# Side-chain replacements in a minibinder against a Myroides MmcQ/YjbR protein

The target is an MmcQ/YjbR family DNA-binding protein from Myroides.

Target sequence: MELDELYAYCNAKQQVISGFPFDEHLLTFRIGGKIFAMIAMHFWEAGNQNIILKCDPDLAIELREKYSSITHGYTMNKKHWNTIYLKGGFSTDQLMEWIDHSYDLVVATLPLKERLSLIK

Starting binder: SLSEKEKAELFFAKHPELKKEFENMFDSPIKERDTDDEGEKEKARTAYMVSFMLVQLRRMAAAAQ

The predicted pose of the binder on its target:
């Protein structure tokens, strides 16, 4: 999966805002102002493509045990965030499911009014 | 002279809406932590806070032109 495809998938989710709130090399995706995905573009330029995603803590442990290419979240809460290196032997569909999981976890933390606006 | 963290805290005192935006990006507000388990999280959060301030200052400077 190429960077522009990954960007398009994340950015196409309902009410997502992308940008560079910290520096020009850390692309973030936010819903309701909260981060659900980050792409460290330096790693992509170096050929070590990754994405940082929120994950259920129990699932995060399982994924890190199953895939050597999945590590603790880079500069995020280590319990709830994973860094996923794309060359890890999992399908594009699996990666998209993990992106959906992160988005859904963050949406679940939003005020009810904001969550209802996403159902429409 | 002020540390980078202290400069960012002063900046947020002057710009409470930006403080709210920054804190909202994460699951919880910025906390004072003194446990070893929280030390690395606190350092990373401080680095994000300082970087966010610098981005906002650059945007303000550009808007003033």

All structures and outcomes here are computed predictions, and none is a laboratory measurement.

## Y48V + V55Y

Relative to the starting binder, our first baseline, Y48V + V55Y greatly reduces predicted binding. In binder helix 3, Y48 lies against target F22, L26, T75 and M76 and hydrogen-bonds to T75, while V55 rests on target P21 and F22. The variant cannot be placed reliably on the target. Valine may be too short at 48, or tyrosine too bulky at 55.

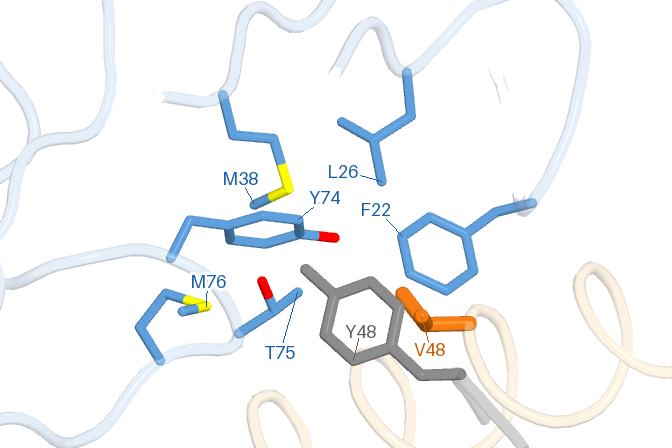
Y48V near target F22, L26, T75 and M76, with the old side chain gray, the new one orange and target residues blue. The close-ups each come from a single predicted structure, whose polar contacts are dashed; a bond that most other predictions lack is treated as absent in the text.

## D27E + Y48L

With D27E + Y48L, the modelled interaction is undermined. In helix 2, D27 forms a salt bridge with target K54, whereas the longer glutamate only grazes target K34. Leucine at 48 keeps contact with target F22 alone. Elsewhere, binder F26 gains target I35, but binder E21 loses its salt bridge to target R30. Preserving charge or hydrophobic character does not necessarily preserve contacts.

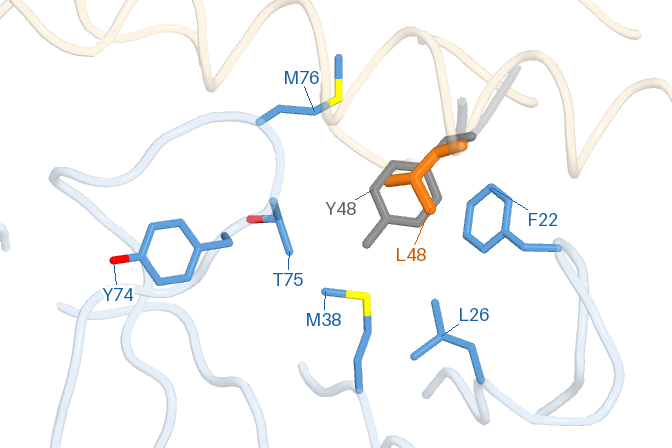
Y48L beside target F22, L26, T75 and M76.

## Y48L + F52Y

For Y48L + F52Y, predicted binding goes down. Tyrosine at 52, in helix 3, meets target P21 and F22 just as phenylalanine does. L48 reaches target F22 and T75 but gives up L26, M76 and the hydrogen bond, and binder E21 again parts from target R30. The contacts point toward position 48, although an effect of the new hydroxyl at 52 cannot be excluded.

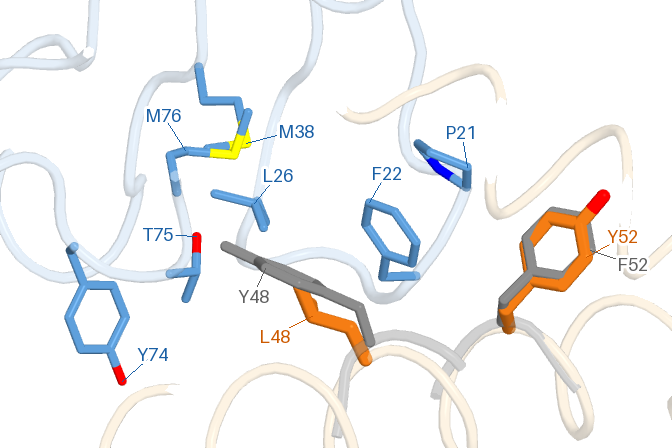
Y48L + F52Y with target P21, F22, T75 and M76.

## F22G + D27Y

If the binder undergoes F22G + D27Y, its complex is expected to form far less readily. The binder's F22, in helix 2, normally leans on the target's F22. Glycine removes that ring and tends to destabilize helices, while tyrosine at 27 removes the charge paired with target K54. Either change could explain why no dependable binding mode emerges.

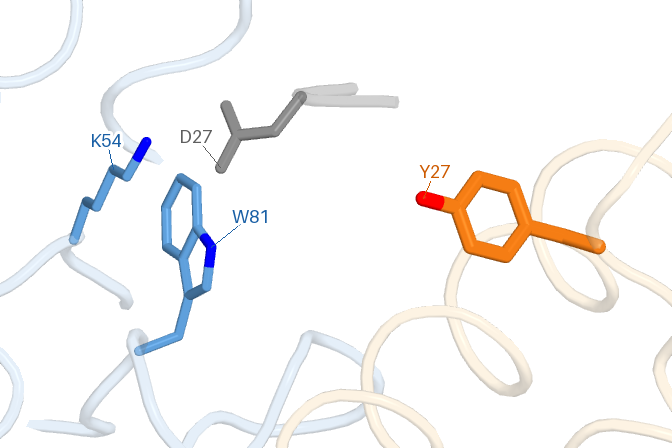
D27Y, superimposed on the baseline pose, near target K54 and W81.

## F26V + E40W

The F26V + E40W variant is predicted to bind much less strongly than the baseline. F26 in helix 2 touches target F22 and M76, and E40 in helix 3 pairs with target K78. The variant's position is uncertain, but valine probably covers less of that nonpolar surface, and tryptophan cannot form a salt bridge.

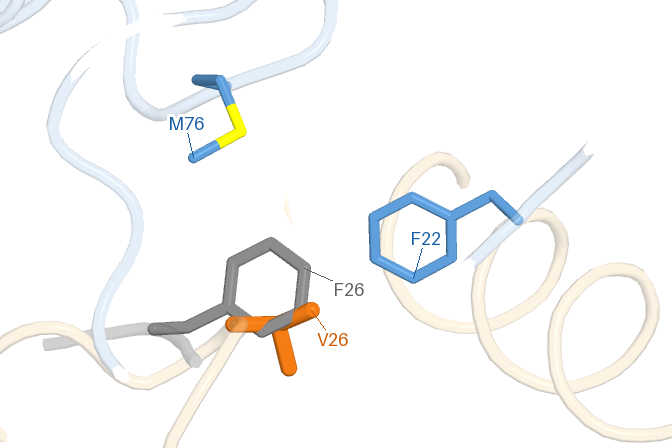
F26V beside target F22 and M76.

## D27F + E40Y

The effect of D27F + E40Y on computed binding is to reduce it sharply. Uncharged rings replace the acids that pair with target K54 and K78, and no convincing complex results. These lysines seem to favor a complementary charge over added aromatic surface, though the cost of each replacement is unknown.

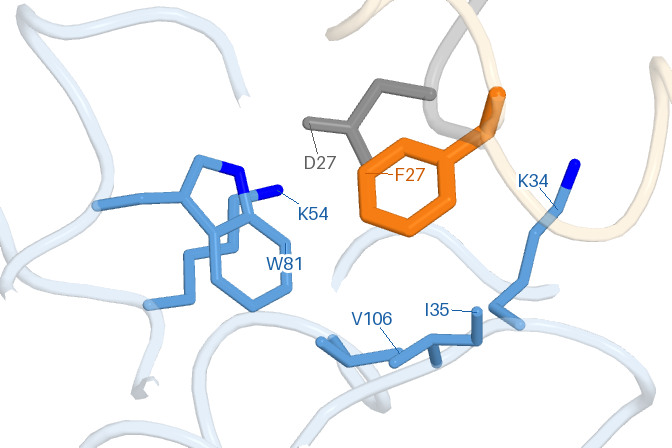
D27F among target K34, I35, K54 and W81.

## Y48Q + S51L

Owing to Y48Q + S51L, the predicted interaction is severely undermined. Y48 and S51, a turn apart in helix 3, both touch target F22. Glutamine can hydrogen-bond but lacks tyrosine's broad ring, and leucine may crowd a space suited to serine. With no reliable placement of the variant, both explanations remain inferences.

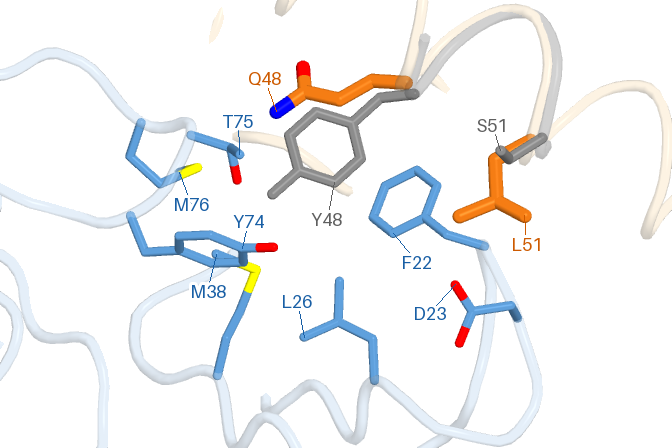
Y48Q + S51L, overlaid on the baseline pose, with target F22, D23, L26 and T75.

## E21K + D27T

With E21K + D27T, predicted binding goes down steeply, and the binder has no well-defined position. Both original acids lie in helix 2, with E21 paired to target R30 and D27 to target K54. Lysine would bring a positive charge toward the arginine, and threonine is neutral, so poorer charge matching is a plausible cause.

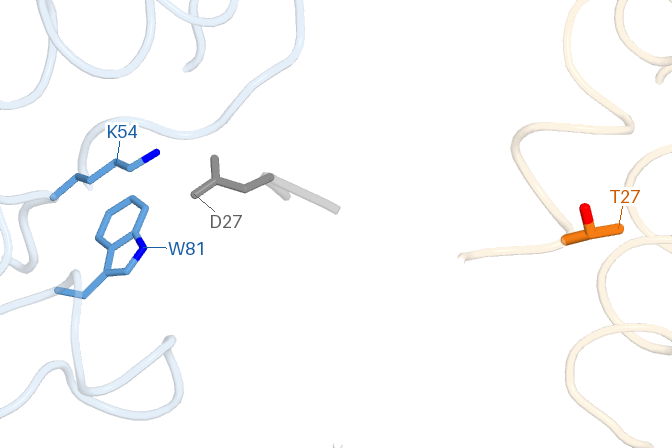
D27T, set onto the baseline pose, near target K54 and W81.

## I30W + V55A

If the binder receives I30W + V55A, its complex is predicted to form more readily. I30, in the loop after helix 2, has no consistent target contact, while tryptophan just reaches target T75. Alanine at 55 only brushes target P21 and F22, where valine makes fuller contact. These faint contacts do not explain the gain. Both replacements pass into the new baseline.

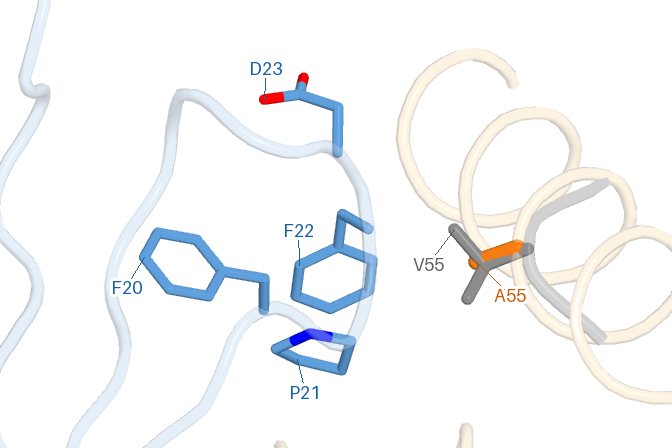
V55A near target F20, P21, F22 and D23.

## N24Y + Y48R

The N24Y + Y48R design is expected to bind far less strongly than this baseline. In helix 2, N24 hydrogen-bonds to target K34 and the backbone of G32, while Y48 contacts target F22, T75 and M76. No trustworthy arrangement is found for the variant. A ring at 24 may disrupt the polar contacts, and arginine at 48 would bring charge to a largely nonpolar patch.

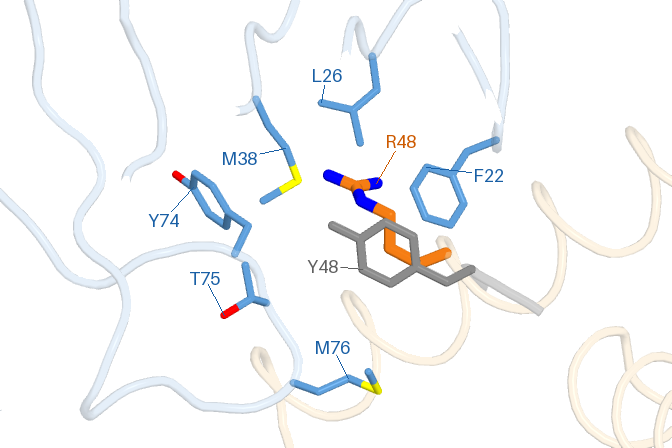
Y48R with target F22, T75 and M76.

## P29L + A55V

Relative to the baseline, P29L + A55V improves predicted binding. P29, at the end of helix 2, makes no lasting target contact. Leucine there nestles against target I35, M38, M76 and W81, with backbone hydrogen bonds to N77 and W81. Unlike proline, it offers a projecting hydrophobic side chain and a backbone NH, which probably suit this site. The restored V55 again rests on target P21 and F22, so either replacement may contribute.

The binder also shifts. Its S28 now meets target K34 and hydrogen-bonds to the backbone of I35. Binder N24 trades its bonds to target K34 for contact with G33, and binder M25 loses its backbone bond to target I35. This design becomes the baseline, carrying P29L + I30W relative to the start.

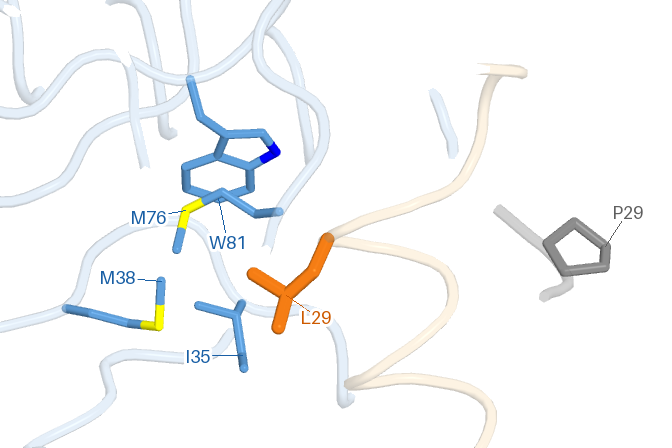
P29L among target I35, M38, M76 and W81, with the previous binder superimposed on the new pose.

## Y48L + V55T

Under Y48L + V55T, the modelled strength of the interaction is essentially undisturbed. L48 keeps target F22 but loses T75. Threonine at 55, similar in size to valine, touches target P21 and hydrogen-bonds to the backbone of F22. Binder K31 gains contact with target H80, and binder E40 a salt bridge with target K78. These additions may offset the missing tyrosine, or L29 and W30 may make it less necessary. Neither replacement is kept.

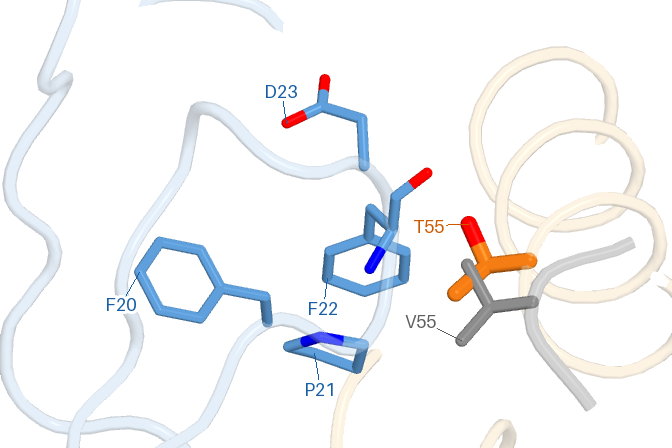
V55T beside target F20, P21, F22 and D23.

## W30L + V55Y

For W30L + V55Y, predicted binding falls sharply, leaving no clear docking position. In the baseline, loop residue W30 lies on target T75 and M76 and hydrogen-bonds to the T75 backbone, and leucine would offer less surface there. Tyrosine at 55 again accompanies a large loss, which suggests crowding at target P21 and F22, although it is not tested alone.

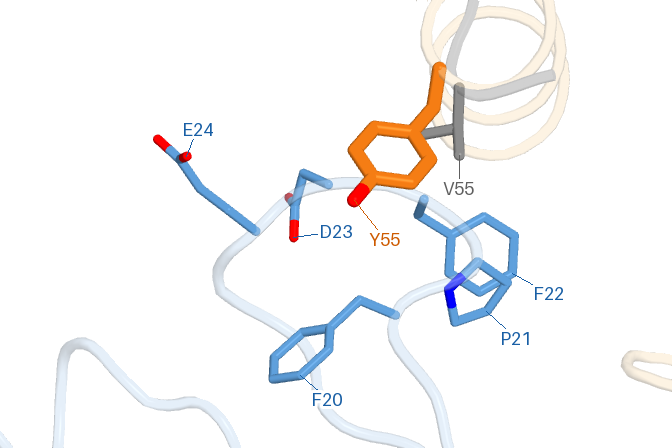
V55Y near target P21, F22, D23 and E24.

## S28F + S51F

With S28F + S51F in place, the complex is expected to form much less readily. Binder S28 sits against target K34 and I35, bonding to the I35 backbone, and binder S51 adjoins target F22. The variant's contacts cannot be assigned with confidence. Small residues often permit close approach, so a phenyl ring at either site may push the surfaces apart.

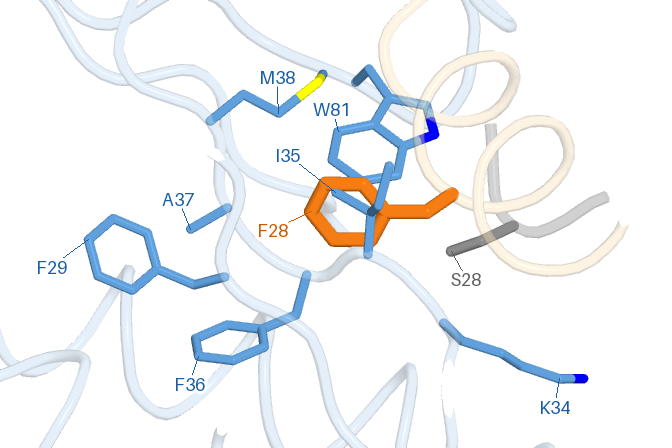
S28F, overlaid on the baseline pose, with target K34, I35, M38 and W81.

## N24D + K31P

The N24D + K31P variant is predicted to bind more strongly than the baseline. In the binder loop, K31 holds a positive charge near target K34. Proline removes that charge and settles against target N77 and H80. Aspartate at 24 touches target G33 as asparagine does, and binder Y48 gains a hydrogen bond to the target T75 backbone.

Reduced repulsion and a stiffer loop are reasonable explanations, though the negative charge at 24 may also help near this lysine-rich surface. Both replacements enter the baseline.

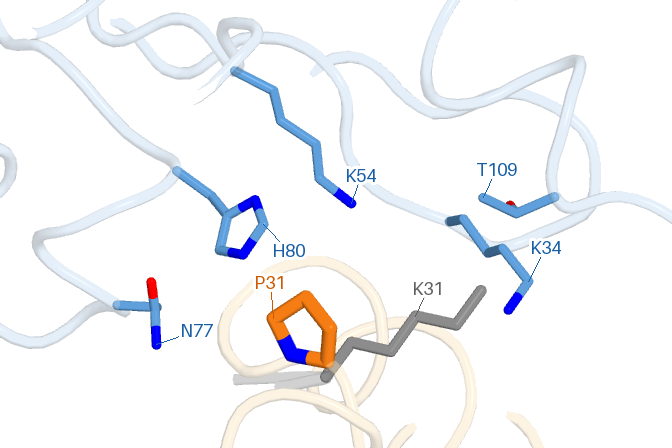
K31P near target K34, N77 and H80.

## Y48I + F52D

What Y48I + F52D does to predicted binding is reduce it greatly. I48 retains target F22 but loses both packing and hydrogen bonds with T75. D52 scarcely reaches target P21 and F22, which phenylalanine covers, and the binder's own F22 separates from target F22. A short, charged side chain is probably a poor partner for these nonpolar rings.

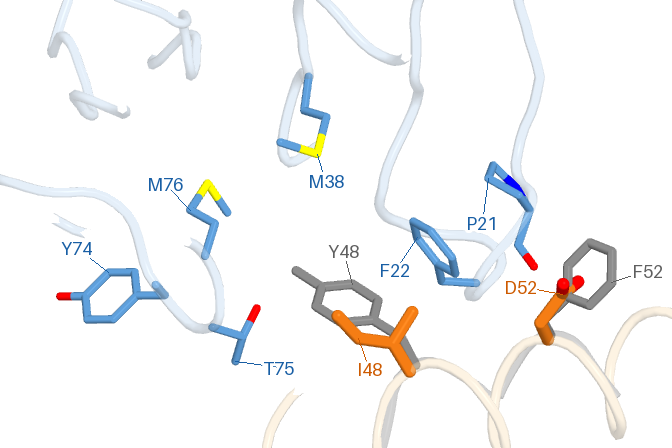
Y48I + F52D with target P21, F22 and T75.

## S28K + Y48F

As a result of S28K + Y48F, the computed interaction is badly undermined, and its geometry is unresolved. Phenylalanine keeps the ring at 48 but lacks the hydroxyl for bonding to target T75. At 28, a long, positive side chain replaces serine right beside target K34. Since the earlier Y48L + V55T design tolerates losing that hydroxyl, S28K is the likelier cause, though this is unproven.

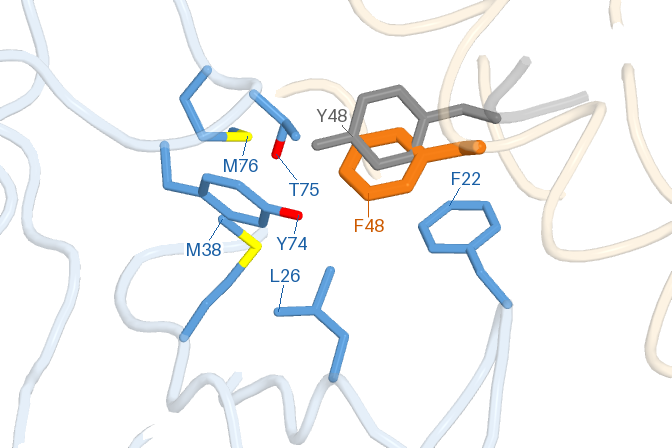
Y48F beside target F22, T75 and M76.

## M25F + S28Y

With M25F + S28Y, predicted binding drops a long way, and the binder cannot be positioned reliably. M25 in helix 2 fits among target P21, F22, R30 and I35, with a backbone bond to G33. A rigid ring may fit less well than flexible methionine. The result also agrees with limited room at 28, where each larger residue tried accompanies a large loss.

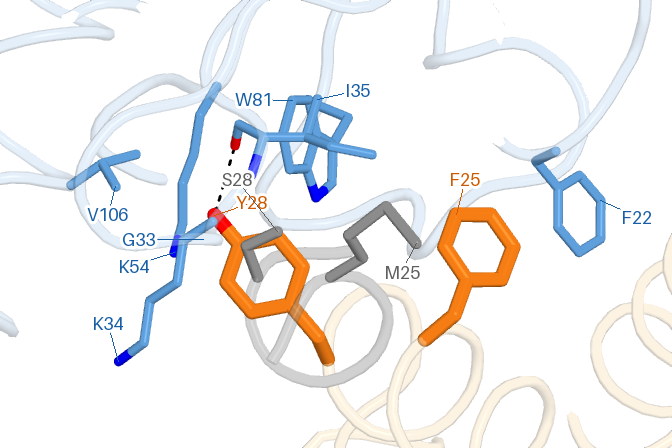
M25F + S28Y among target F22, G33, K34, I35 and W81.

## L29Y + W30Y

If the binder undergoes L29Y + W30Y, the complex is predicted to form far less readily. Y29 keeps target W81 but exchanges I35 and M76 for M38 and T75, hydrogen-bonding to the latter. Y30 retains only target M76, losing tryptophan's contacts with T75 and N77. Binder S28 also stops packing against target I35, and binder P31 leaves target N77 and H80. The new hydrogen bond apparently cannot compensate for a poorer fit along this segment, and the baseline stands.

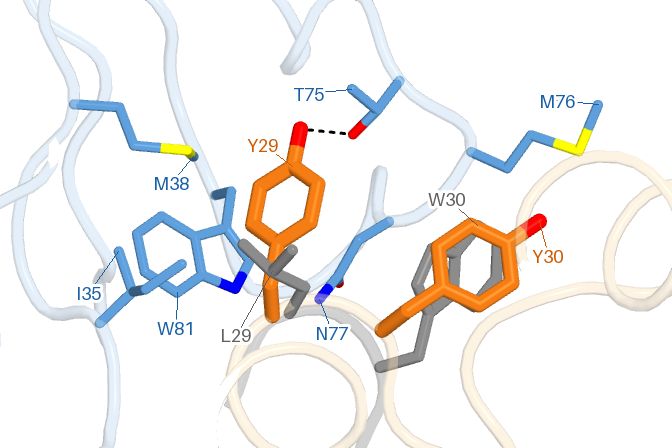
L29Y + W30Y with target I35, M38, T75, M76, N77 and W81.

## The resulting binder and what the target favors

The best design overall carries N24D + P29L + I30W + K31P. It is predicted to bind far better than the starting binder, with a confidently modelled interface.

Final sequence: SLSEKEKAELFFAKHPELKKEFEDMFDSLWPERDTDDEGEKEKARTAYMVSFMLVQLRRMAAAAQ

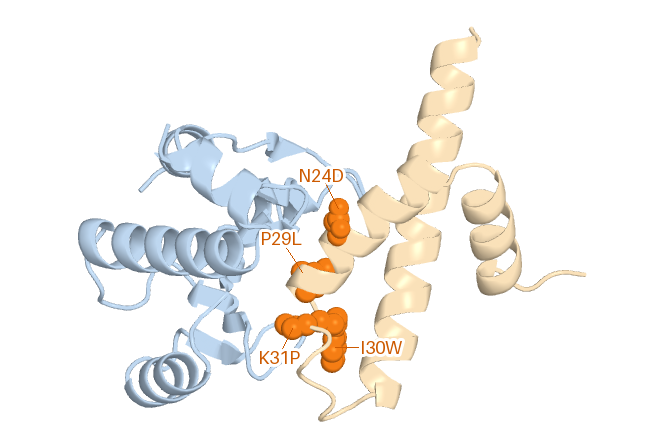
The whole final complex, with the target pale blue, the binder pale orange and side chains that differ from the start as orange spheres.

The predictions favor a largely nonpolar cover for target P21 and F22, supplied by binder F22, M25, Y48, F52 and V55 alongside the small S51. Tyrosine suits position 48 because it also hydrogen-bonds to target T75, although leucine is tolerated together with T55 once L29 and W30 are present. Position 55 appears to accept compact side chains such as valine, alanine and threonine.

They also favor a close fit where helix 2 runs into the loop: a small serine at 28 against target K34 and I35, leucine at 29 against target I35, M76 and W81, tryptophan at 30 along target T75 to N77, and proline at 31 against target N77 and H80. Around these contacts, binder acids E21, D27 and E40 pair with target R30, K34 and K78, respectively. Binder D34 adds hydrogen bonds to target N77 and H80, and binder R59 to the target F20 backbone.

The designs that fare poorly in prediction put bulk at 28, 51 or 55, place charge at 48 or 52, remove the rings at 22 or 26, put tyrosines at 29 and 30, or give up the acids facing the target's basic residues. Because every replacement comes with a partner, these preferences are inferred from pairs and are not established for single positions.